Interviewer: How does a nanobody hold a surface that mixes charges, greasy side chains and exposed loop backbone? Our target is the HicA domain protein, the toxin component of a toxin-antitoxin system.

Target sequence: MPYNALGDLYKIEVVKRLQKMGCNVKSVHALNLILEKMGILIHSGDHWLTSKNGVKYTIYSSQVFDADAWHPSIVDAVLEYLQNSGRA

Starting nanobody: EVQLQASGGGLVQAGGSLRLSCAASRSLSSFIRMGWYRQAPGKQRELVASITSSGLIYYPDSVKGRFAISRDNAENTVYLQMNSLKPEDTAVYYCNTVTSEREVFWGQGTQVTVSS

Structure prediction before any mutation:
Amino acid sequence: MPYNALGDLYKIEVVKRLQKMGCNVKSVHALNLILEKMGILIHSGDHWLTSKNGVKYTIYSSQVFDADAWHPSIVDAVLEYLQNSGRA
Amino acid sequence: EVQLQASGGGLVQAGGSLRLSCAASRSLSSFIRMGWYRQAPGKQRELVASITSSGLIYYPDSVKGRFAISRDNAENTVYLQMNSLKPEDTAVYYCNTVTSEREVFWGQGTQVTVSS
């Protein structure tokens, strides 16, 4: 079950926080595409693999498929990425 | 099998500072994550600081800029420096850790009371 007691976020919770901050991220799929562009996730068939850079946002010590809980610092990382991308 | 002992709480006037300590029974190098949480009466426990083994740090907006998490590997201790304390920071504060085996351990709470 979720690691909510740690303050980690499911991807849907990351989406909700980004939406409250004014970001146009409408779904977990949209979030996954952003995380892929950031180099945090790698798309593999029907699954999403954490990249080496993405592992640090999870509770795992190695790359895993379909990680379900994310350190809440991921929200700020995505926000910063989207803000910089909007400037380009 | 990991014991965490939190200390350093107390009564302090608004604007004051406190440093909480969380002594671990194991080397901090065995943890992938360490954090501080607080629970005020009638409220849910909330995360106030988190640090990962890779050095990622998180603070919620309510404490960002006022609280700082740190660790001392030689003393197996995690700290929470709390500055510019407000009455709304009054709570029982808990530390926790997550091992590389993804086991979660919690310390006993330490009371922090901030008077106006």
């Amino acid at each position: 079950m979720p690691y909510n007691a740690l303050g980690d976020l499911y991807k849907i919770e990351v989406v909700k926080r980004l939406q409250k901050m004014g970001c146009n991220v409408k779904s977990v799929h949209a979030l996954n595409l952003i995380l892929e562009k950031m180099g945090i996730l790698i798309h593999s068939g029907d699954h999403w693999l954490t990249s080496k850079n993405g592992v640090k946002y999870t509770i795992y010590s190695s790359q895993v498929f379909d990680a379900d809980a994310w350190h809440p610092s991921i929200v700020d990382a995505v926000l910063e990425y989207l803000q910089n991308s909007g400037r380009a | 099998e990991v014991q965490l002992q939190a200390s350093g709480g107390g009564l302090v006037q608004a604007g004051g500072s406190l440093r909480l300590s969380c002594a671990a029974s194991r080397s901090l190098s065995s943890f992938i994550r360490m954090g501080w949480y607080r629970q005020a009466p009638g409220k849910q426990r909330e995360l106030v600081a988190s640090i990962t083994s890779s050095g990622l740090i998180y603070y919620p907006d309510s404490v960002k800029g006022r609280f700082a998490i740190s660790r001392d590997n030689a003393e197996n201790t995690v700290y929470l420096q709390m500055n510019s304390l407000k009455p709304e920071d009054t709570a029982v504060y808990y530390c926790n850790t997550v091992t590389s085996e993804r086991e979660v351990f919690w310390g006993q709470g330490t009371q922090v009371t901030v008077s106006s």

Designer: It has to pair polar groups while fitting closely around nonpolar ones. Every structure and effect on binding here comes from computation rather than experiment. Numbering is sequential along each chain, with no antibody scheme.

Interviewer: In the binder's CDR2, L56 rests on target K56 and Y57, while Y58 hydrogen-bonds to target R17 and lies against P72 and S73. In CDR3, R102 contacts target I59 and Y60. How do L56M, Y58M and R102N together look for binding?

Designer: Poor; predicted binding deteriorates sharply, and no reliable pose emerges. Losing a ring, a branched side chain and a long cation may remove too much fitted surface.

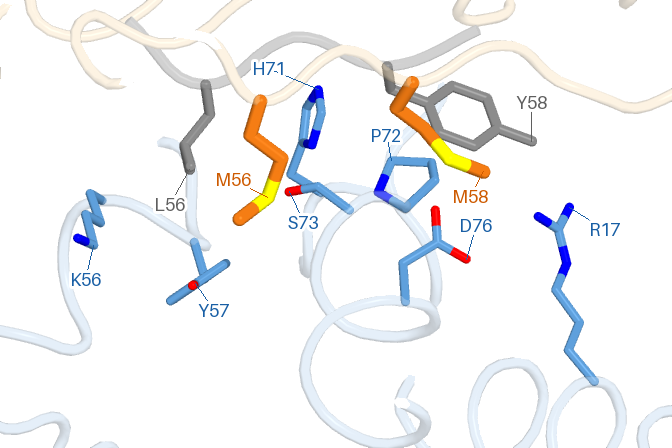
Y58M and L56M near target R17, K56, Y57 and P72, with old side chains gray, new ones orange and target residues blue. In every panel, a dashed line is a polar contact in that particular model; a bond that most other predictions lack is treated as absent in the text.

Interviewer: S50, in CDR2, hydrogen-bonds to target H71. Is the S50Y variant going to bind worse?

Designer: Yes, far worse in the prediction, with no dependable placement. Tyrosine keeps a hydroxyl, but its ring probably cannot fit where serine meets the histidine.

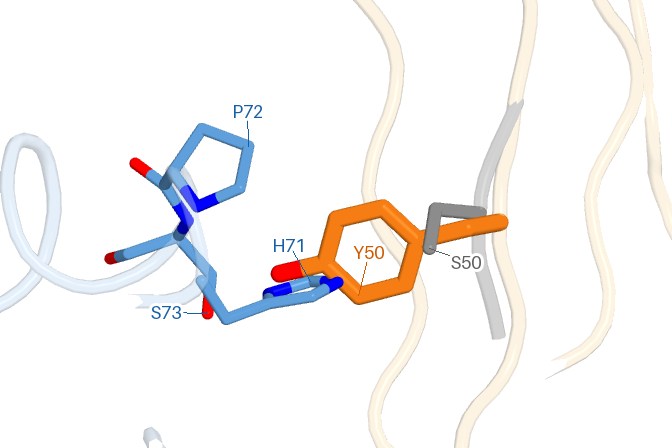
S50Y overlaid on the parent pose, beside target H71, P72 and S73.

Interviewer: R33, in CDR1, forms a salt bridge with target D8 and leans on H71. In CDR2, S54 grazes target K56, and I57 grazes H71 and S73. How does R33F with S54E and I57L compare with the parent sequence?

Designer: Its expected affinity falls far short, and the pose is uncertain. Phenylalanine cannot pair with aspartate, a plausible cause, though three mutations share the result.

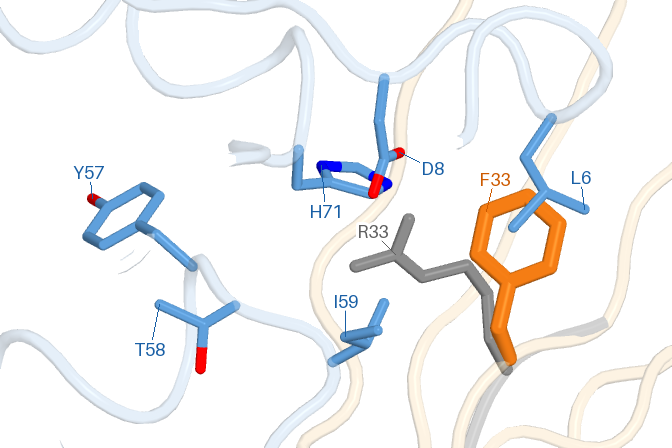
R33F overlaid on the parent pose, near target D8 and H71.

Interviewer: I32, in CDR1, sits against target I59, and binder Y58 meets target R17, P72 and S73. Is binding impaired by I32F with Y58R?

Designer: Yes, severely, the model suggests, and it settles on no pose. Arginine could be repelled by target R17, or phenylalanine could crowd I59.

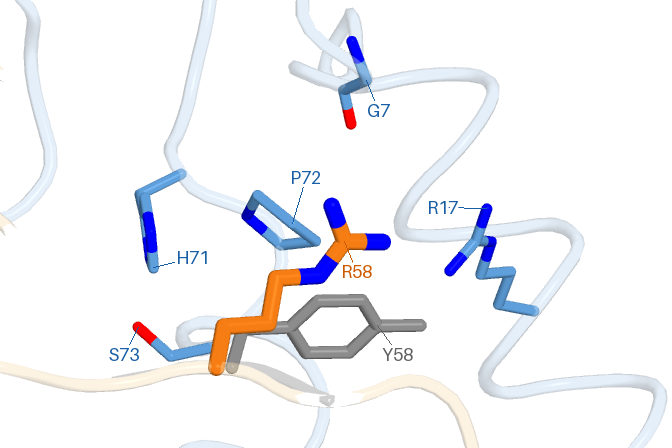
Y58R overlaid on the parent pose, near target R17, P72 and S73.

Interviewer: T52, in CDR2, touches target H71, as does the D8-pairing R33. If the parent sequence acquires R33V and T52S, which way does binding move?

Designer: Steeply downward, by prediction, without a credible complex. Serine removes just a methyl group, whereas valine gives up both charge and reach, so I suspect R33V more.

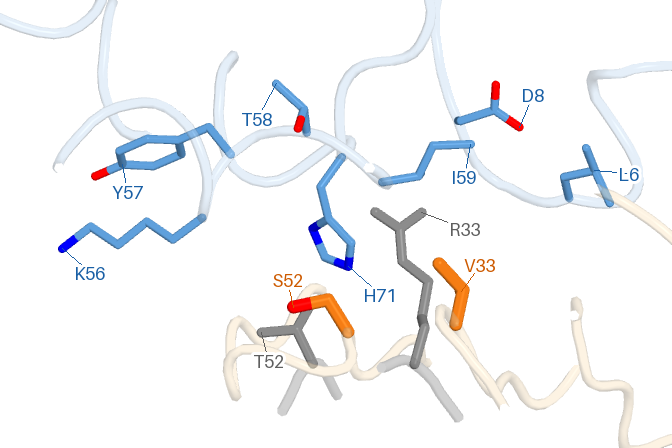
R33V and T52S near target D8 and H71.

Interviewer: Binder I57 only brushes target H71 and S73, and N96, in CDR3, brushes target L6. How do I57L and N96Q look?

Designer: Promising: predicted binding improves, and both enter the parent sequence. L57 remains peripheral, but Q96 hydrogen-bonds to the backbone of target A5, perhaps thanks to its extra methylene. Framework L47 and CDR2's Y58 gain contacts with target Y3, while framework Y37 loses its hydrogen bond and packing with L6. The target's N-terminal stretch seems to settle differently.

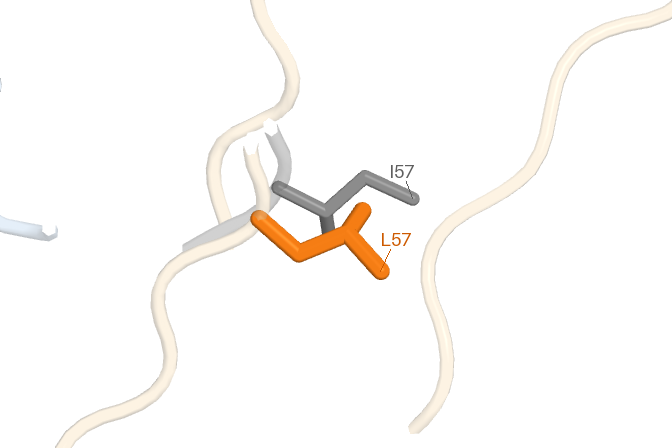
I57L, with no target residue close enough to be drawn.

Interviewer: Binder I32 contacts target I59, L57 skims H71 and S73, and Q96 bonds to A5. Will I32Y, L57F and Q96H together bind worse?

Designer: Yes, much worse as modelled, with no trustworthy pose. Three new rings may be hard to accommodate, and histidine may miss the backbone that glutamine reaches.

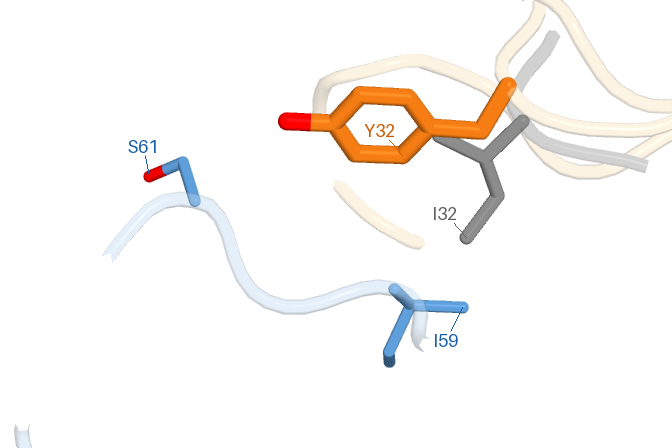
I32Y beside target I59 and S61.

Interviewer: Binder R33 pairs with target D8, and V104, in CDR3, now lightly touches target A5 and L6. How does R33I with V104M compare?

Designer: Predicted affinity falls well short of the parent sequence, and placement is unreliable. Another nonpolar residue at 33 would leave D8 without its partner; methionine's contribution is unclear.

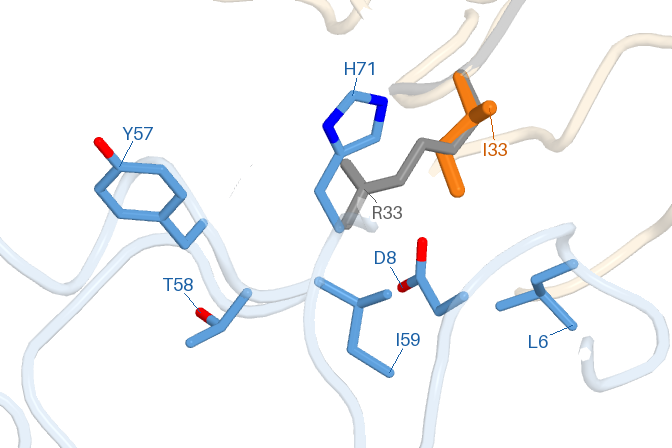
R33I overlaid on the parent pose, near target L6, D8 and H71.

Interviewer: Binder S50 bonds to target H71. Y58 bonds to target Y3 and R17 and packs against Y3, P72 and S73. Do S50P and Y58F impair binding?

Designer: Yes, heavily in the prediction, leaving no convincing pose. Both remove a hydrogen-bonding hydroxyl, and proline may also distort the binder's strand. This step cannot separate those effects.

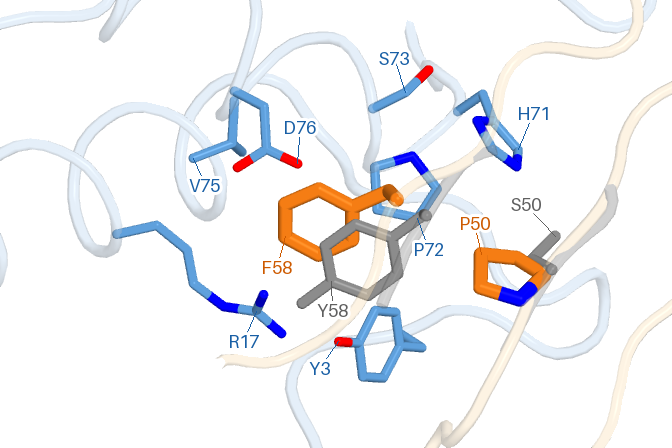
Y58F and S50P overlaid on the parent pose, near target Y3, R17 and H71.

Interviewer: V98, in CDR3, presses on target L6, and R33 has its salt bridge to target D8. Where would R33N with V98G move binding?

Designer: Downward, the model says, though a pose survives. N33 hydrogen-bonds to target D8 and the L6 backbone, while G98 scarcely reaches L6. Binder R102 gains a salt bridge with target D68 but leaves Y60, V104 settles against A5, and Y58 loses its bond to Y3. A neutral amide probably replaces the charge pair only partly, and glycine offers no side chain for packing.

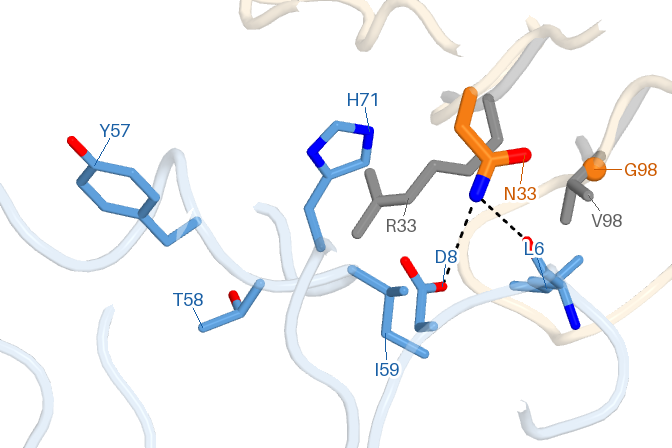
R33N and V98G near target L6, D8 and H71.

Interviewer: Binder R33 and S50 both contact target H71, with R33 also holding D8. How do R33S and S50H look?

Designer: Poor; computed binding drops a long way, with no clear pose. Serine is probably too short for D8, and histidine may crowd H71.

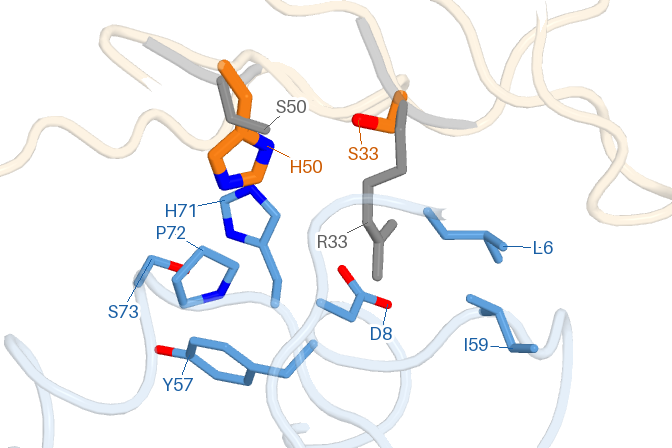
R33S and S50H overlaid on the parent pose, near target D8 and H71.

Interviewer: Binder L56 lies against target K56 and Y57. Is L56Y going to bind worse?

Designer: Yes, far worse by prediction, and it cannot be placed reliably. This lone mutation suggests the spot suits a compact aliphatic side chain better than a long, polar-tipped ring.

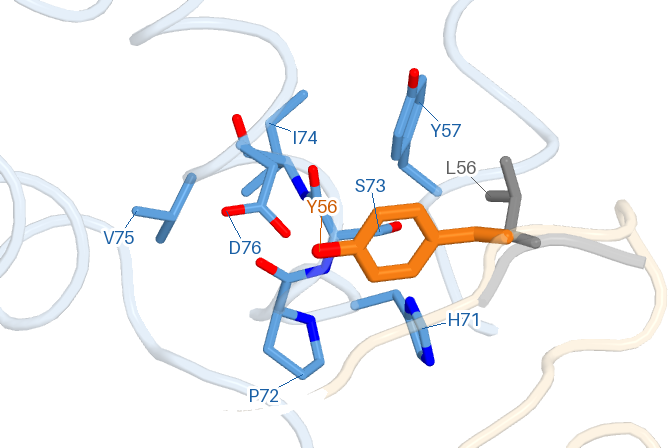
L56Y overlaid on the parent pose, near target Y57, H71 and S73.

Interviewer: Take that same L56, plus I32 on target I59. How does I32F with L56G compare?

Designer: It falls far below the parent sequence in expected affinity, with no secure pose. Glycine removes the leucine's packing surface, but I32F also appeared in an earlier large loss, so either could be responsible.

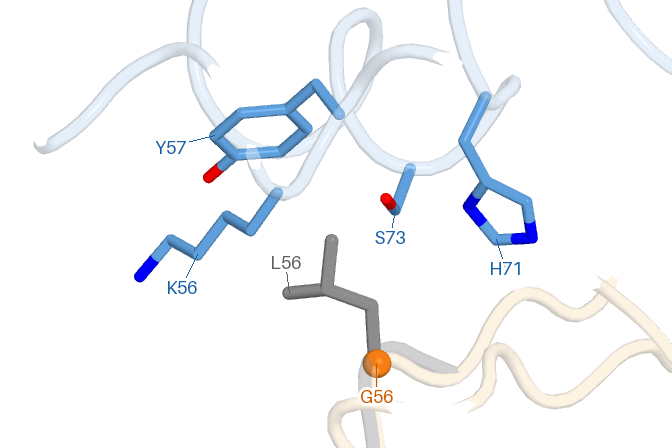
L56G overlaid on the parent pose, near target K56 and Y57.

Interviewer: Along CDR2, L56 meets target K56 and Y57, L57 skims H71 and S73, and Y58 spans Y3, R17, P72 and S73. Is binding impaired by L56V, L57R and Y58S?

Designer: Yes, greatly, as modelled, and the arrangement is unresolved. Shrinking both packing residues probably strips away much of this loop's contact.

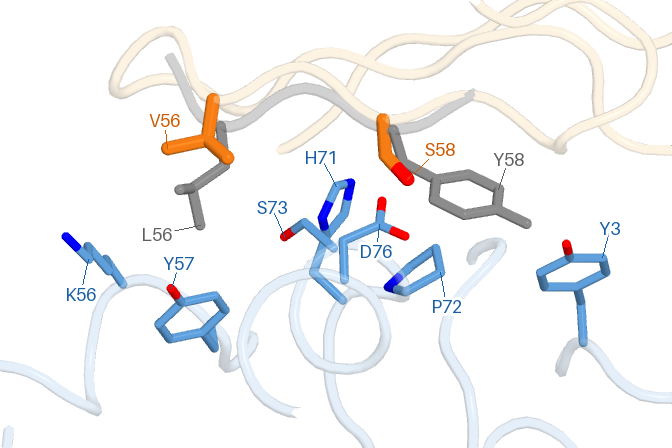
Y58S and L56V overlaid on the parent pose, near target Y3, Y57 and P72.

Interviewer: Keep those L57 and Y58 contacts in mind, along with R33 on target D8 and H71. Which way would R33K, L57F and Y58G take binding?

Designer: Far downward in the prediction, with no believable pose. Lysine keeps the charge but lacks arginine's flat, multi-donor tip. Still, losing the ring at 58 could be enough, so lysine is not judged alone.

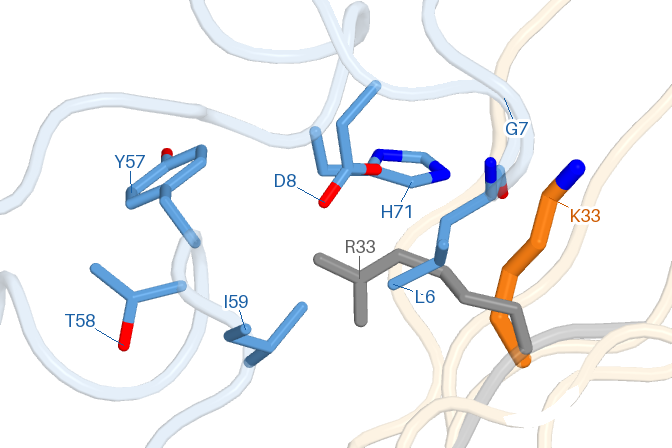
R33K overlaid on the parent pose, near target D8 and H71.

Interviewer: Binder V98 packs against target L6. How does V98A look?

Designer: Promising: computed binding improves, and the parent sequence takes it up. A98 still contacts L6. Binder S50 now also packs against target H71 and V104 against A5, although R102 loses Y60. A methyl group may preserve contact while letting the surfaces settle closer. Glycine offered less, though it came with R33N.

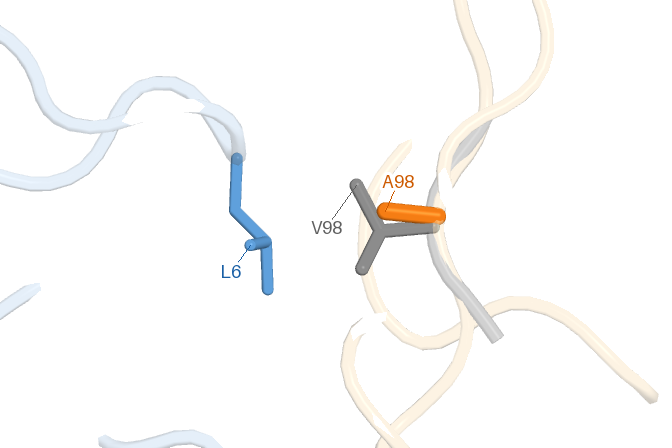
V98A beside target L6.

Interviewer: Binder T52 rests on target H71, Y58 bonds to Y3 and R17 while packing on Y3, P72 and S73, and S100, in CDR3, just reaches target I59. Will T52S, Y58F and S100R together bind worse?

Designer: No, better by prediction, and all three are kept. R100 hydrogen-bonds to the backbone of target I59 and Y60 and lies against S61. F58 retains the ring's packing without the hydrogen bonds. S52 only brushes target H71, and S50 loses its packing there while L56 gains some.

Arginine's reach is a plausible source of the gain, but no variant isolates it. Since T52S and Y58F are tolerated here, their earlier losses may owe more to R33V and S50P.

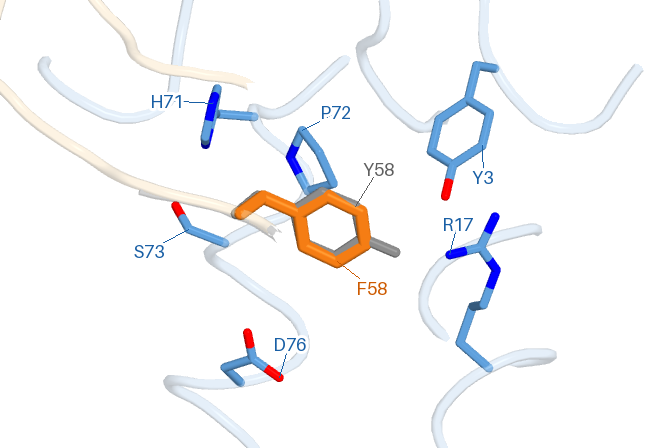
Y58F near target Y3, R17, P72 and S73.

Interviewer: Which design comes out best overall?

Designer: That one, carrying T52S, I57L, Y58F, N96Q, V98A and S100R. Its modelled interface is confident, and its predicted binding is far better than the start's.

Final sequence: EVQLQASGGGLVQAGGSLRLSCAASRSLSSFIRMGWYRQAPGKQRELVASISSSGLLFYPDSVKGRFAISRDNAENTVYLQMNSLKPEDTAVYYCQTATREREVFWGQGTQVTVSS

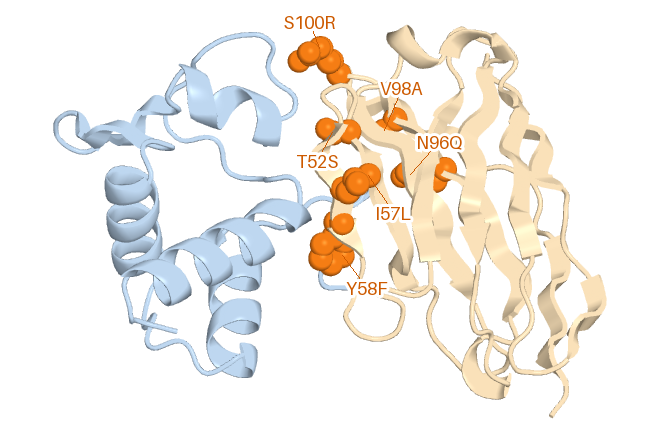
The whole final complex, target pale blue and binder pale orange, with side chains that differ from the start as orange spheres.

Interviewer: What does this target want from a binder?

Designer: The predictions favor arginine at binder position 33, pairing with target D8, packing on H71 and bonding to the Y57 backbone. Every replacement fared worse, though always alongside other mutations. They also favor a small serine at 50 for target H71, leucine at 56 against K56, Y57 and H71, and an aromatic ring at 58 over Y3, P72 and S73, where the hydroxyl appears dispensable. Binder I32 covers target I59, while framework L47 and K64 meet Y3 and D76.

In CDR3, the favored combination is glutamine at 96 for the target's A5 backbone, alanine at 98 and valine at 104 around L6, and arginines at 100 and 102 along the loop from I59 to S61. The clearest things to avoid are tyrosines at 50 and 56. Combinations that put a ring at 32, remove the ring at 58 or leave target D8 without its arginine are also predicted to bind worse.